Designing a small binder for a peanut Bet v I/major latex protein

A binder at this site has to meet two kinds of surface at once. The target, a Bet v I/major latex protein domain-containing protein from Arachis, presents a β-strand beside a helix, with charged side chains scattered among greasy ones. Polar groups give up water when they are covered, so the chemical problem is to find them new partners while fitting against the nonpolar patches.

The target sequence is: MAISGKISVEVVIQVPVSKFFHILAKEFHTVQNICERVHGGNLHQGDDWHCTDSVKNWTCLVDGKVITFKEKIEDIDEEKKLIKYSIFDRDIGQNYKLFKSNVQVTETNNESANVKWTIEYEKINEDVKTPYGFLEFLEKSTIEVGDHLHKA

The starting design, a 94-residue minibinder, is: SEKEKRKRLAKEALARLKKLLAASPEISRILTKVFRKAGMSLSYPEVEGDSEGFEDFYESRKNRVRTQPFTEEEKQAALAYLEAQEEAIKKARQ

Predicted starting complex, target first:
Amino acid sequence: MAISGKISVEVVIQVPVSKFFHILAKEFHTVQNICERVHGGNLHQGDDWHCTDSVKNWTCLVDGKVITFKEKIEDIDEEKKLIKYSIFDRDIGQNYKLFKSNVQVTETNNESANVKWTIEYEKINEDVKTPYGFLEFLEKSTIEVGDHLHKA
Amino acid sequence: SEKEKRKRLAKEALARLKKLLAASPEISRILTKVFRKAGMSLSYPEVEGDSEGFEDFYESRKNRVRTQPFTEEEKQAALAYLEAQEEAIKKARQ
């Protein structure tokens, strides 16, 4: 039985690439005010949300449960519009030895973008569920941010 | 390799579903409405390695359609699309 894997989902939003990527790269702290399932976010370490040195605390509704975890940016590629995250500790670290996420934003046409979320994980044991709930949380939250930006 | 062949076949099957949507604006509009309300994108998830719980994941997505106040036509279209996606991905993994 495999205890590691990689899952991804793509979301098309009616927002230009640069507008959505700007939220991720420069205004990520604001998603707690936009997304129903993001209950809170704060800095655990550092004073800049958008650099590789800072560690964030998140409280989110995932799979019908309120969970907490830490997140850190590992890499930002502005040309590819790609951000890589490590997600760890608390509810995530209790179930996964490894939990990495990345997001890539690409153009579909002049006024829309494709947002691809990928989770790469290793479970602590075979009783741990595959993190489809987290992927679904990212999917729903991406739709919400896209809708928010489309109105603005 | 056999793994690469299965991935290619899954992408081809899912591309065929995409073409079907492009050929039917009415069905595409219905599915976009339903998936949006249910908090899902029309794109399929990709799964690599561990496949544990994949069927439960798709059942959850189908239930999110079943429990919403959609018309029967809307439900039938969305459920058929989800079943087609699920089957294409399952065949690619066998």

All structures and binding effects here are computed predictions, and none was measured in an experiment. Each design is built on the best one so far, called the current lead, and is compared with it.

What happens when the binder's loop mutations S41H and D50S are made together? The design is a much poorer predicted binder, with no reliable placement on the target. In the starting design, binder S41 hydrogen-bonds to target E139 and the backbone of E10, and rests against V11. Binder D50 forms a salt bridge with target K123, hydrogen-bonds to Y121 and T130, and pairs its backbone with S4. Histidine may be too bulky for the first site, and serine lacks the charge used at the second, but either could be responsible. The starting design remains the current lead.

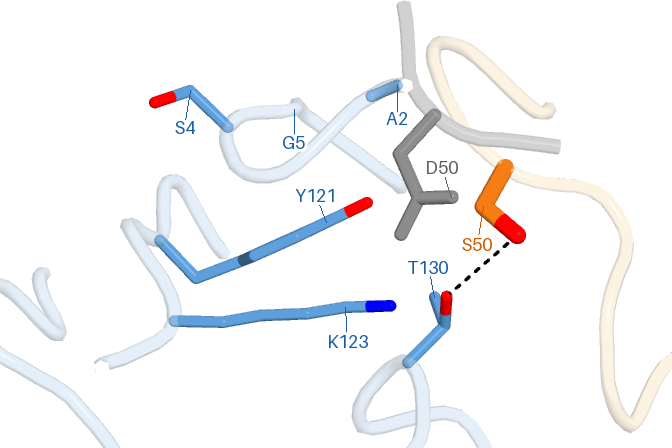
D50S is shown near target S4, Y121, K123 and T130, with the old side chain gray, the new one orange and target residues blue. Only one of the repeated predictions is pictured each time, with dashes for its possible hydrogen bonds; only those that persist from model to model count as bonds in the text.

How does the binder respond to I27L in its second helix and E52S in a loop? The modelled interface improves, and both mutations are kept. Position 27 has no lasting contact with the target as either residue. Binder E52 held target T130 only through its backbone, whereas S52 keeps that bond and adds hydrogen bonds to K123 and T130. A short hydroxyl side chain plausibly fits here more neatly than a long carboxylate, although I27L may also contribute.

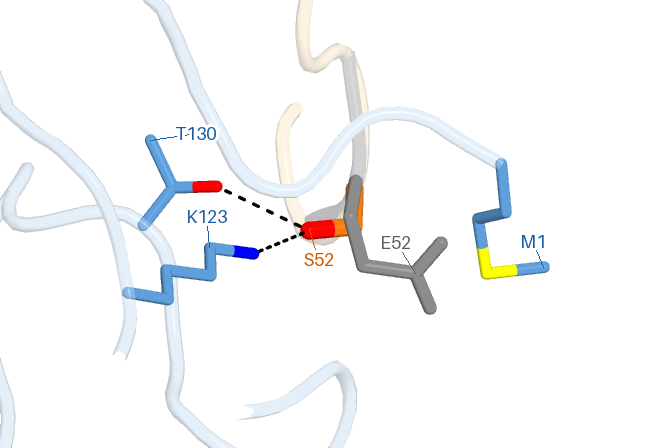
E52S is shown with target M1, K123 and T130.

What does D50Y do on its own in that binder loop? The modelled interaction gets far weaker, and no dependable complex emerges. Tyrosine replaces the compact, negative group that met target Y121, K123 and T130 with a large neutral ring. Lost charge, crowding or both could explain the result, and this time it belongs to position 50 alone. The current lead keeps D50.

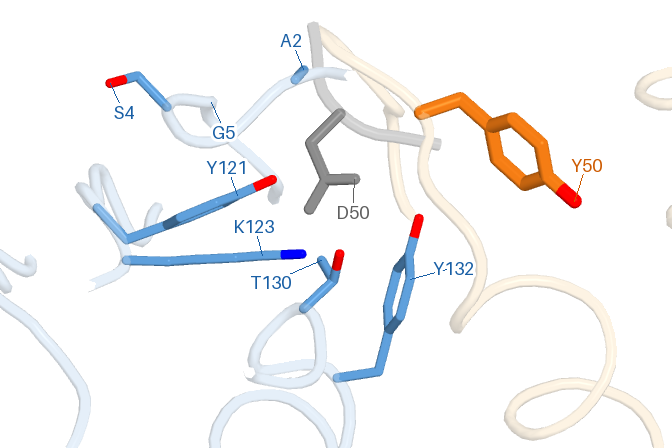
D50Y is shown among target A2, S4, Y121, K123, T130 and Y132.

How does the binder fare with R36S in its second helix and S41T in the following loop? It is a poorer predicted binder, so neither mutation is retained. Binder R36 formed a salt bridge with target D147, while the short S36 makes no persistent contact. Binder T41 hydrogen-bonds to target E139 and lies against E139 and I143, but lacks the contacts S41 had with E10 and V11. The missing charge pair is a reasonable suspect, though the effects cannot be separated.

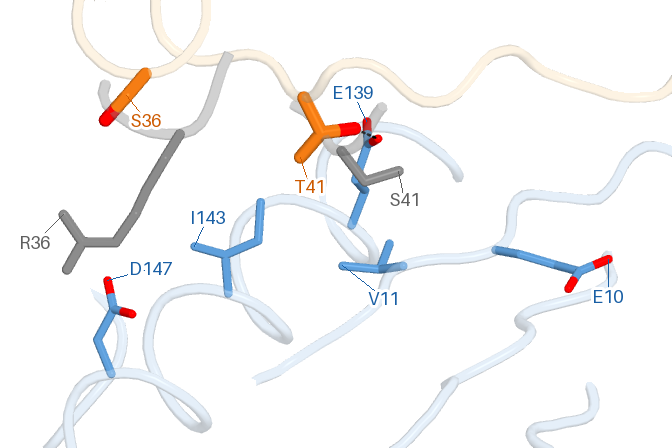
S41T and R36S are shown with target E10, V11, E139, I143 and D147.

What follows from P45I and E46T, neighbors in the binder's strand? The modelled interaction gets stronger, and this design becomes the current lead. Binder P45 only grazed target S8, whereas I45 packs against V9. Binder T46 preserves the backbone pairing with target S8, adds a further hydrogen bond to it, and removes a negative charge that sat near target E10. Both new residues are β-branched, a shape that suits strands, so both may help. Elsewhere, binder R61 gains a salt bridge with target E136, while binder V47 loses touch with Y132.

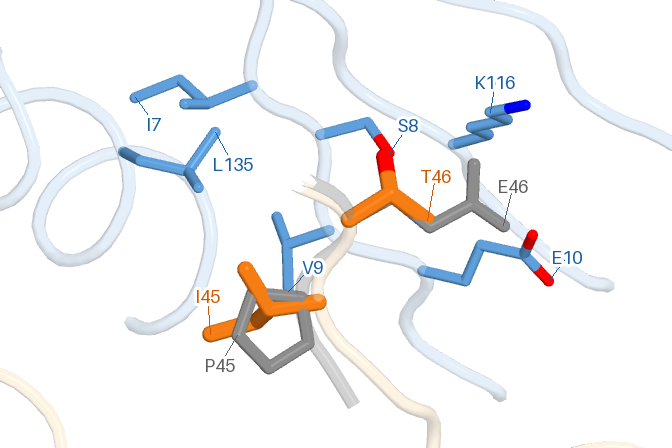
E46T and P45I are shown beside target I7, S8, V9, E10, K116 and L135.

Where do T46V in the binder's strand and D50G in the adjoining loop take the design? The modelled interface deteriorates sharply, and both are discarded. Binder V46 still pairs with the backbone of target S8 but has no hydroxyl for the additional bond. Binder G50 merely brushes target S4 and Y121, giving up the polar network of D50. The return of binder V47 to target Y132 does not compensate. Given the tyrosine result, losing aspartate is probably the larger cost.

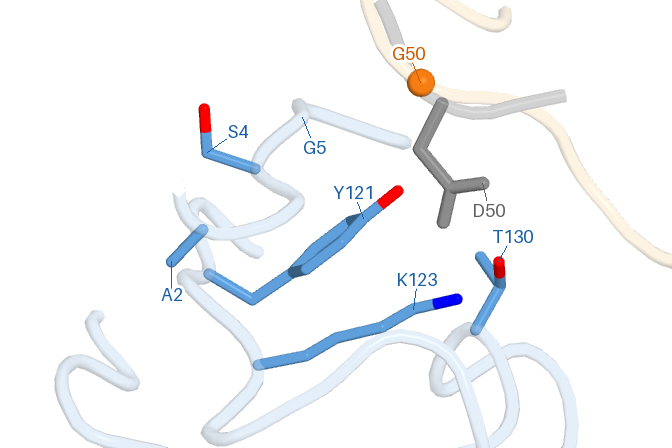
D50G is shown with target A2, S4, G5, Y121, K123 and T130.

What is the effect of combining the binder's helix mutations R36L and R61M with E48V in its strand? The result is a far poorer predicted binder whose position on the target is uncertain. In the current lead, binder R36 lies against target I143 and pairs with D147, while binder R61 bridges E136 and E139. Binder E48 packs against target K6 and bonds to its backbone. Nonpolar replacements cannot form salt bridges, so leaving the acidic target helix without these partners is a likely cause, though no single mutation is isolated. The current lead is unchanged.

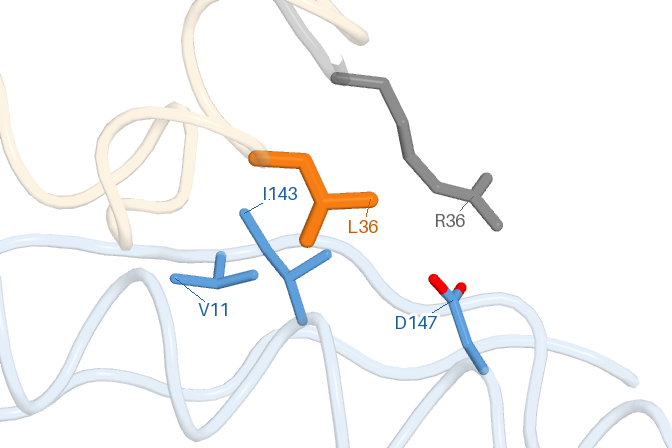
R36L, laid onto the earlier design's pose, is shown with target V11, I143 and D147.

What about M40L alone, in the loop before the binder's strand? The modelled interface improves, and leucine is carried forward. Binder M40 made glancing contact with target E139 and I143, and L40 sits just as lightly against E136 and E139. Farther away, the backbone of binder S52 gains a hydrogen bond to target Y132. The less flexible leucine may help settle the binder, but its own contacts do not explain the gain.

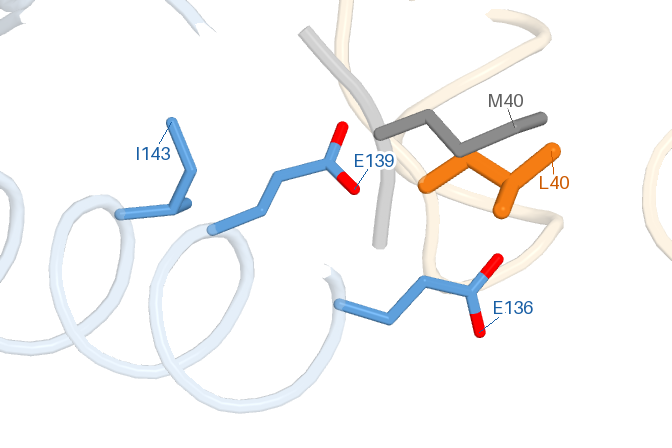
M40L is shown near target E136, E139 and I143.

How do R8A in the binder's first helix and K90R in its last affect the design? Together they give a better predicted binder, which becomes the current lead. Neither position holds a steady contact with the target before or after, although the backbone of binder D50 gains a hydrogen bond to target Y121. Alanine favors helices, so an indirect effect through the binder's fold is possible.

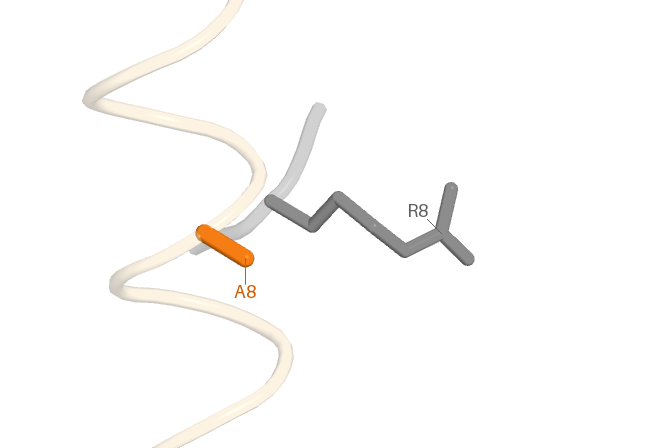
R8A is shown, with no target residue close enough to draw.

What comes of T67A in the binder's third helix? The modelled interaction gets weaker, and T67 stays. Neither threonine nor alanine consistently touches the target. Even so, binder S41 loses its backbone hydrogen bond to target E139, and binder E48 stops packing against K6. This suggests a shift in how the binder sits, and shows that alanine in a helix is no automatic benefit.

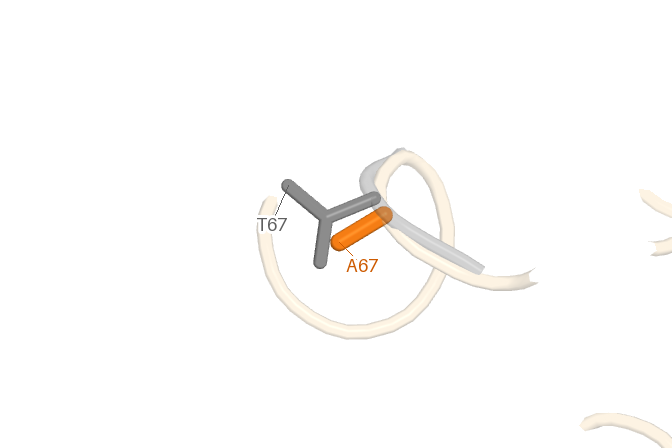
T67A is shown, with no target residue near enough to include.

What happens with S52E in the binder's loop, plus I89L and K91I in its last helix? The modelled interface deteriorates greatly, and all three are dropped. Binder E52 forms a salt bridge with target K123 and keeps its backbone bond to T130, but loses serine's other hydrogen bonds to K123, T130 and Y132. Positions 89 and 91 make no lasting target contact. Binder I45 and V47 gain packing around target Y132, while binder R36 leaves I143. Both comparisons at position 52 point toward serine, though each includes other mutations. A new salt bridge does not guarantee a better design.

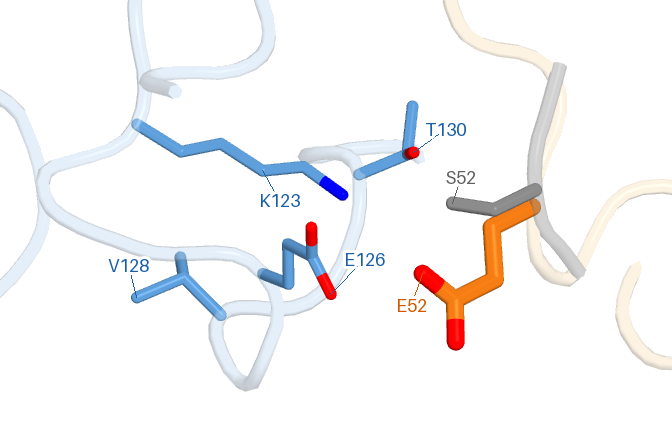
S52E is shown with target K123, E126, V128 and T130.

How does the binder take I45L in its strand and F57Y in its third helix? This design is a poorer predicted binder, and the current lead stands. Binder L45 packs against target Y132 instead of V9, and Y57 keeps the contact with Y132 but loses that with E136. Binder T46 also loses its additional hydrogen bond to target S8, and binder R36 slips off I143. Leucine branches farther from the backbone than isoleucine, which may disturb the strand's fit, but tyrosine's added hydroxyl could matter too.

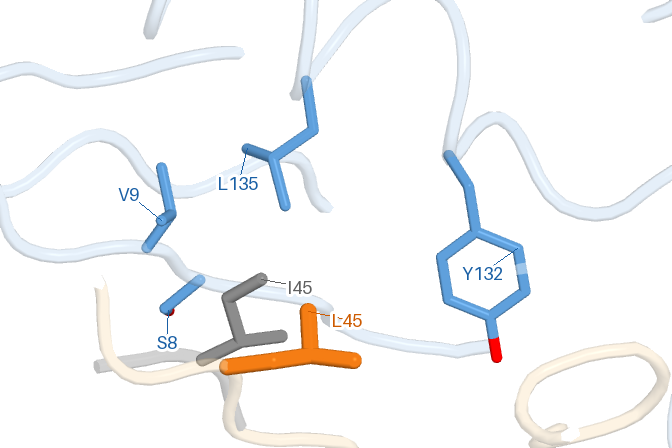
I45L is shown with target S8, V9, Y132 and L135.

What do P69N and F70V in a binder loop do alongside Y81F in the last helix? The modelled interaction gets stronger, so all three enter the current lead. None of these positions makes steady contact with the target in either design. The mutations may alter the loop's shape or the binder's internal packing, but the interface offers no explanation.

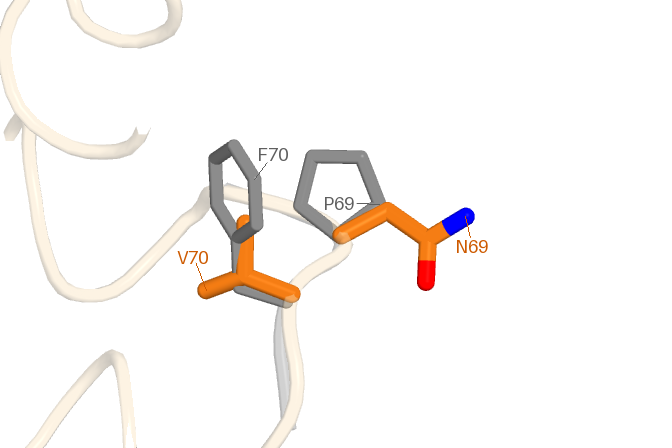
P69N and F70V are shown, with no target residue within drawing range.

What results from R36K in the binder's second helix and F57E in its third? The modelled interaction gets much weaker, and neither is kept. Binder K36 is still positive, yet does not maintain arginine's contacts with target I143 and D147. Binder E57 still touches target Y132, but replaces an aromatic ring with a negative charge near E136. Binder S41 also loses packing against target E139 and I143, as does binder Y44 against E10. Charge repulsion and lysine's shorter reach are both plausible causes.

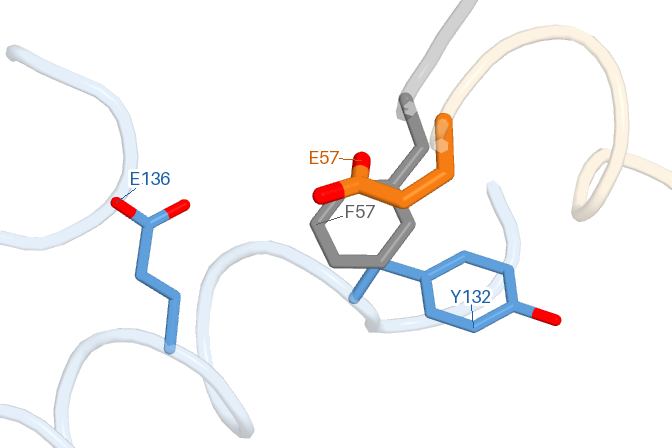
F57E is shown beside target Y132 and E136.

How does the design change with L9E in the binder's first helix and A88I and R93N in its last? The modelled interface improves, and the mutations are retained. None of these residues has a persistent target contact before or after, and binder D50 even loses its backbone pairing with target S4. The contacts do not account for the improvement.

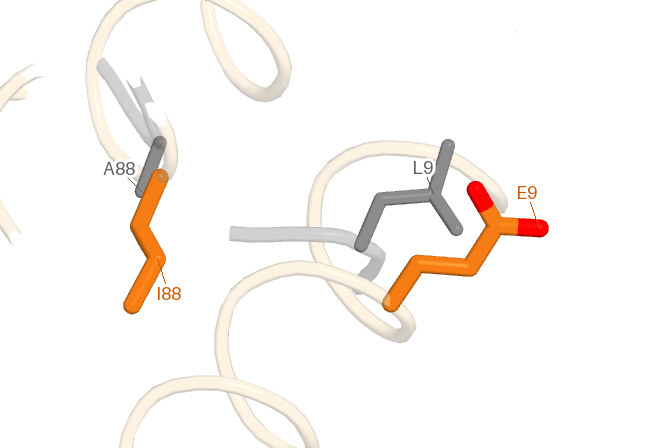
L9E and A88I are shown, with no target residue close enough to appear.

That design is the best overall. It is a far better predicted binder than the starting design, and its interface is modelled with confidence. It carries R8A, L9E, I27L, M40L, P45I, E46T, E52S, P69N, F70V, Y81F, A88I, K90R and R93N.

Its sequence is: SEKEKRKAEAKEALARLKKLLAASPELSRILTKVFRKAGLSLSYITVEGDSSGFEDFYESRKNRVRTQNVTEEEKQAALAFLEAQEEIIRKANQ

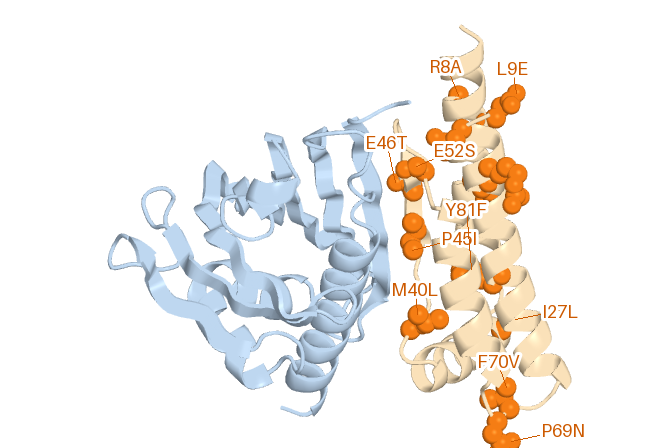
The whole final complex is shown with the target pale blue, the binder pale orange and side chains that differ from the start as orange spheres.

For this target, the predictions favor a binder strand that pairs with the target's exposed strand, with binder Y44, T46 and E48 bonding to the backbones of target E10, S8 and K6. Branched nonpolar side chains at binder 45 and 47 cover target V9 and I7, and threonine at 46 offers S8 a hydroxyl. In the next loop, the predictions favor aspartate at binder 50 for target Y121, K123 and T130, supported by a small serine at 52.

Along the target's helix, the favored binder places F54 and F57 against Y132, a small hydroxyl at 41 beside E139, and arginines at 36, 61 and 64 opposite D147, E139 and E136. The predictions argue against replacing binder D50 and, less directly because those mutations came in groups, against removing R36 or R61, enlarging S41, or putting glutamate at 52 or 57. Positions away from the target also shift the predicted binding in either direction, so they need checking too.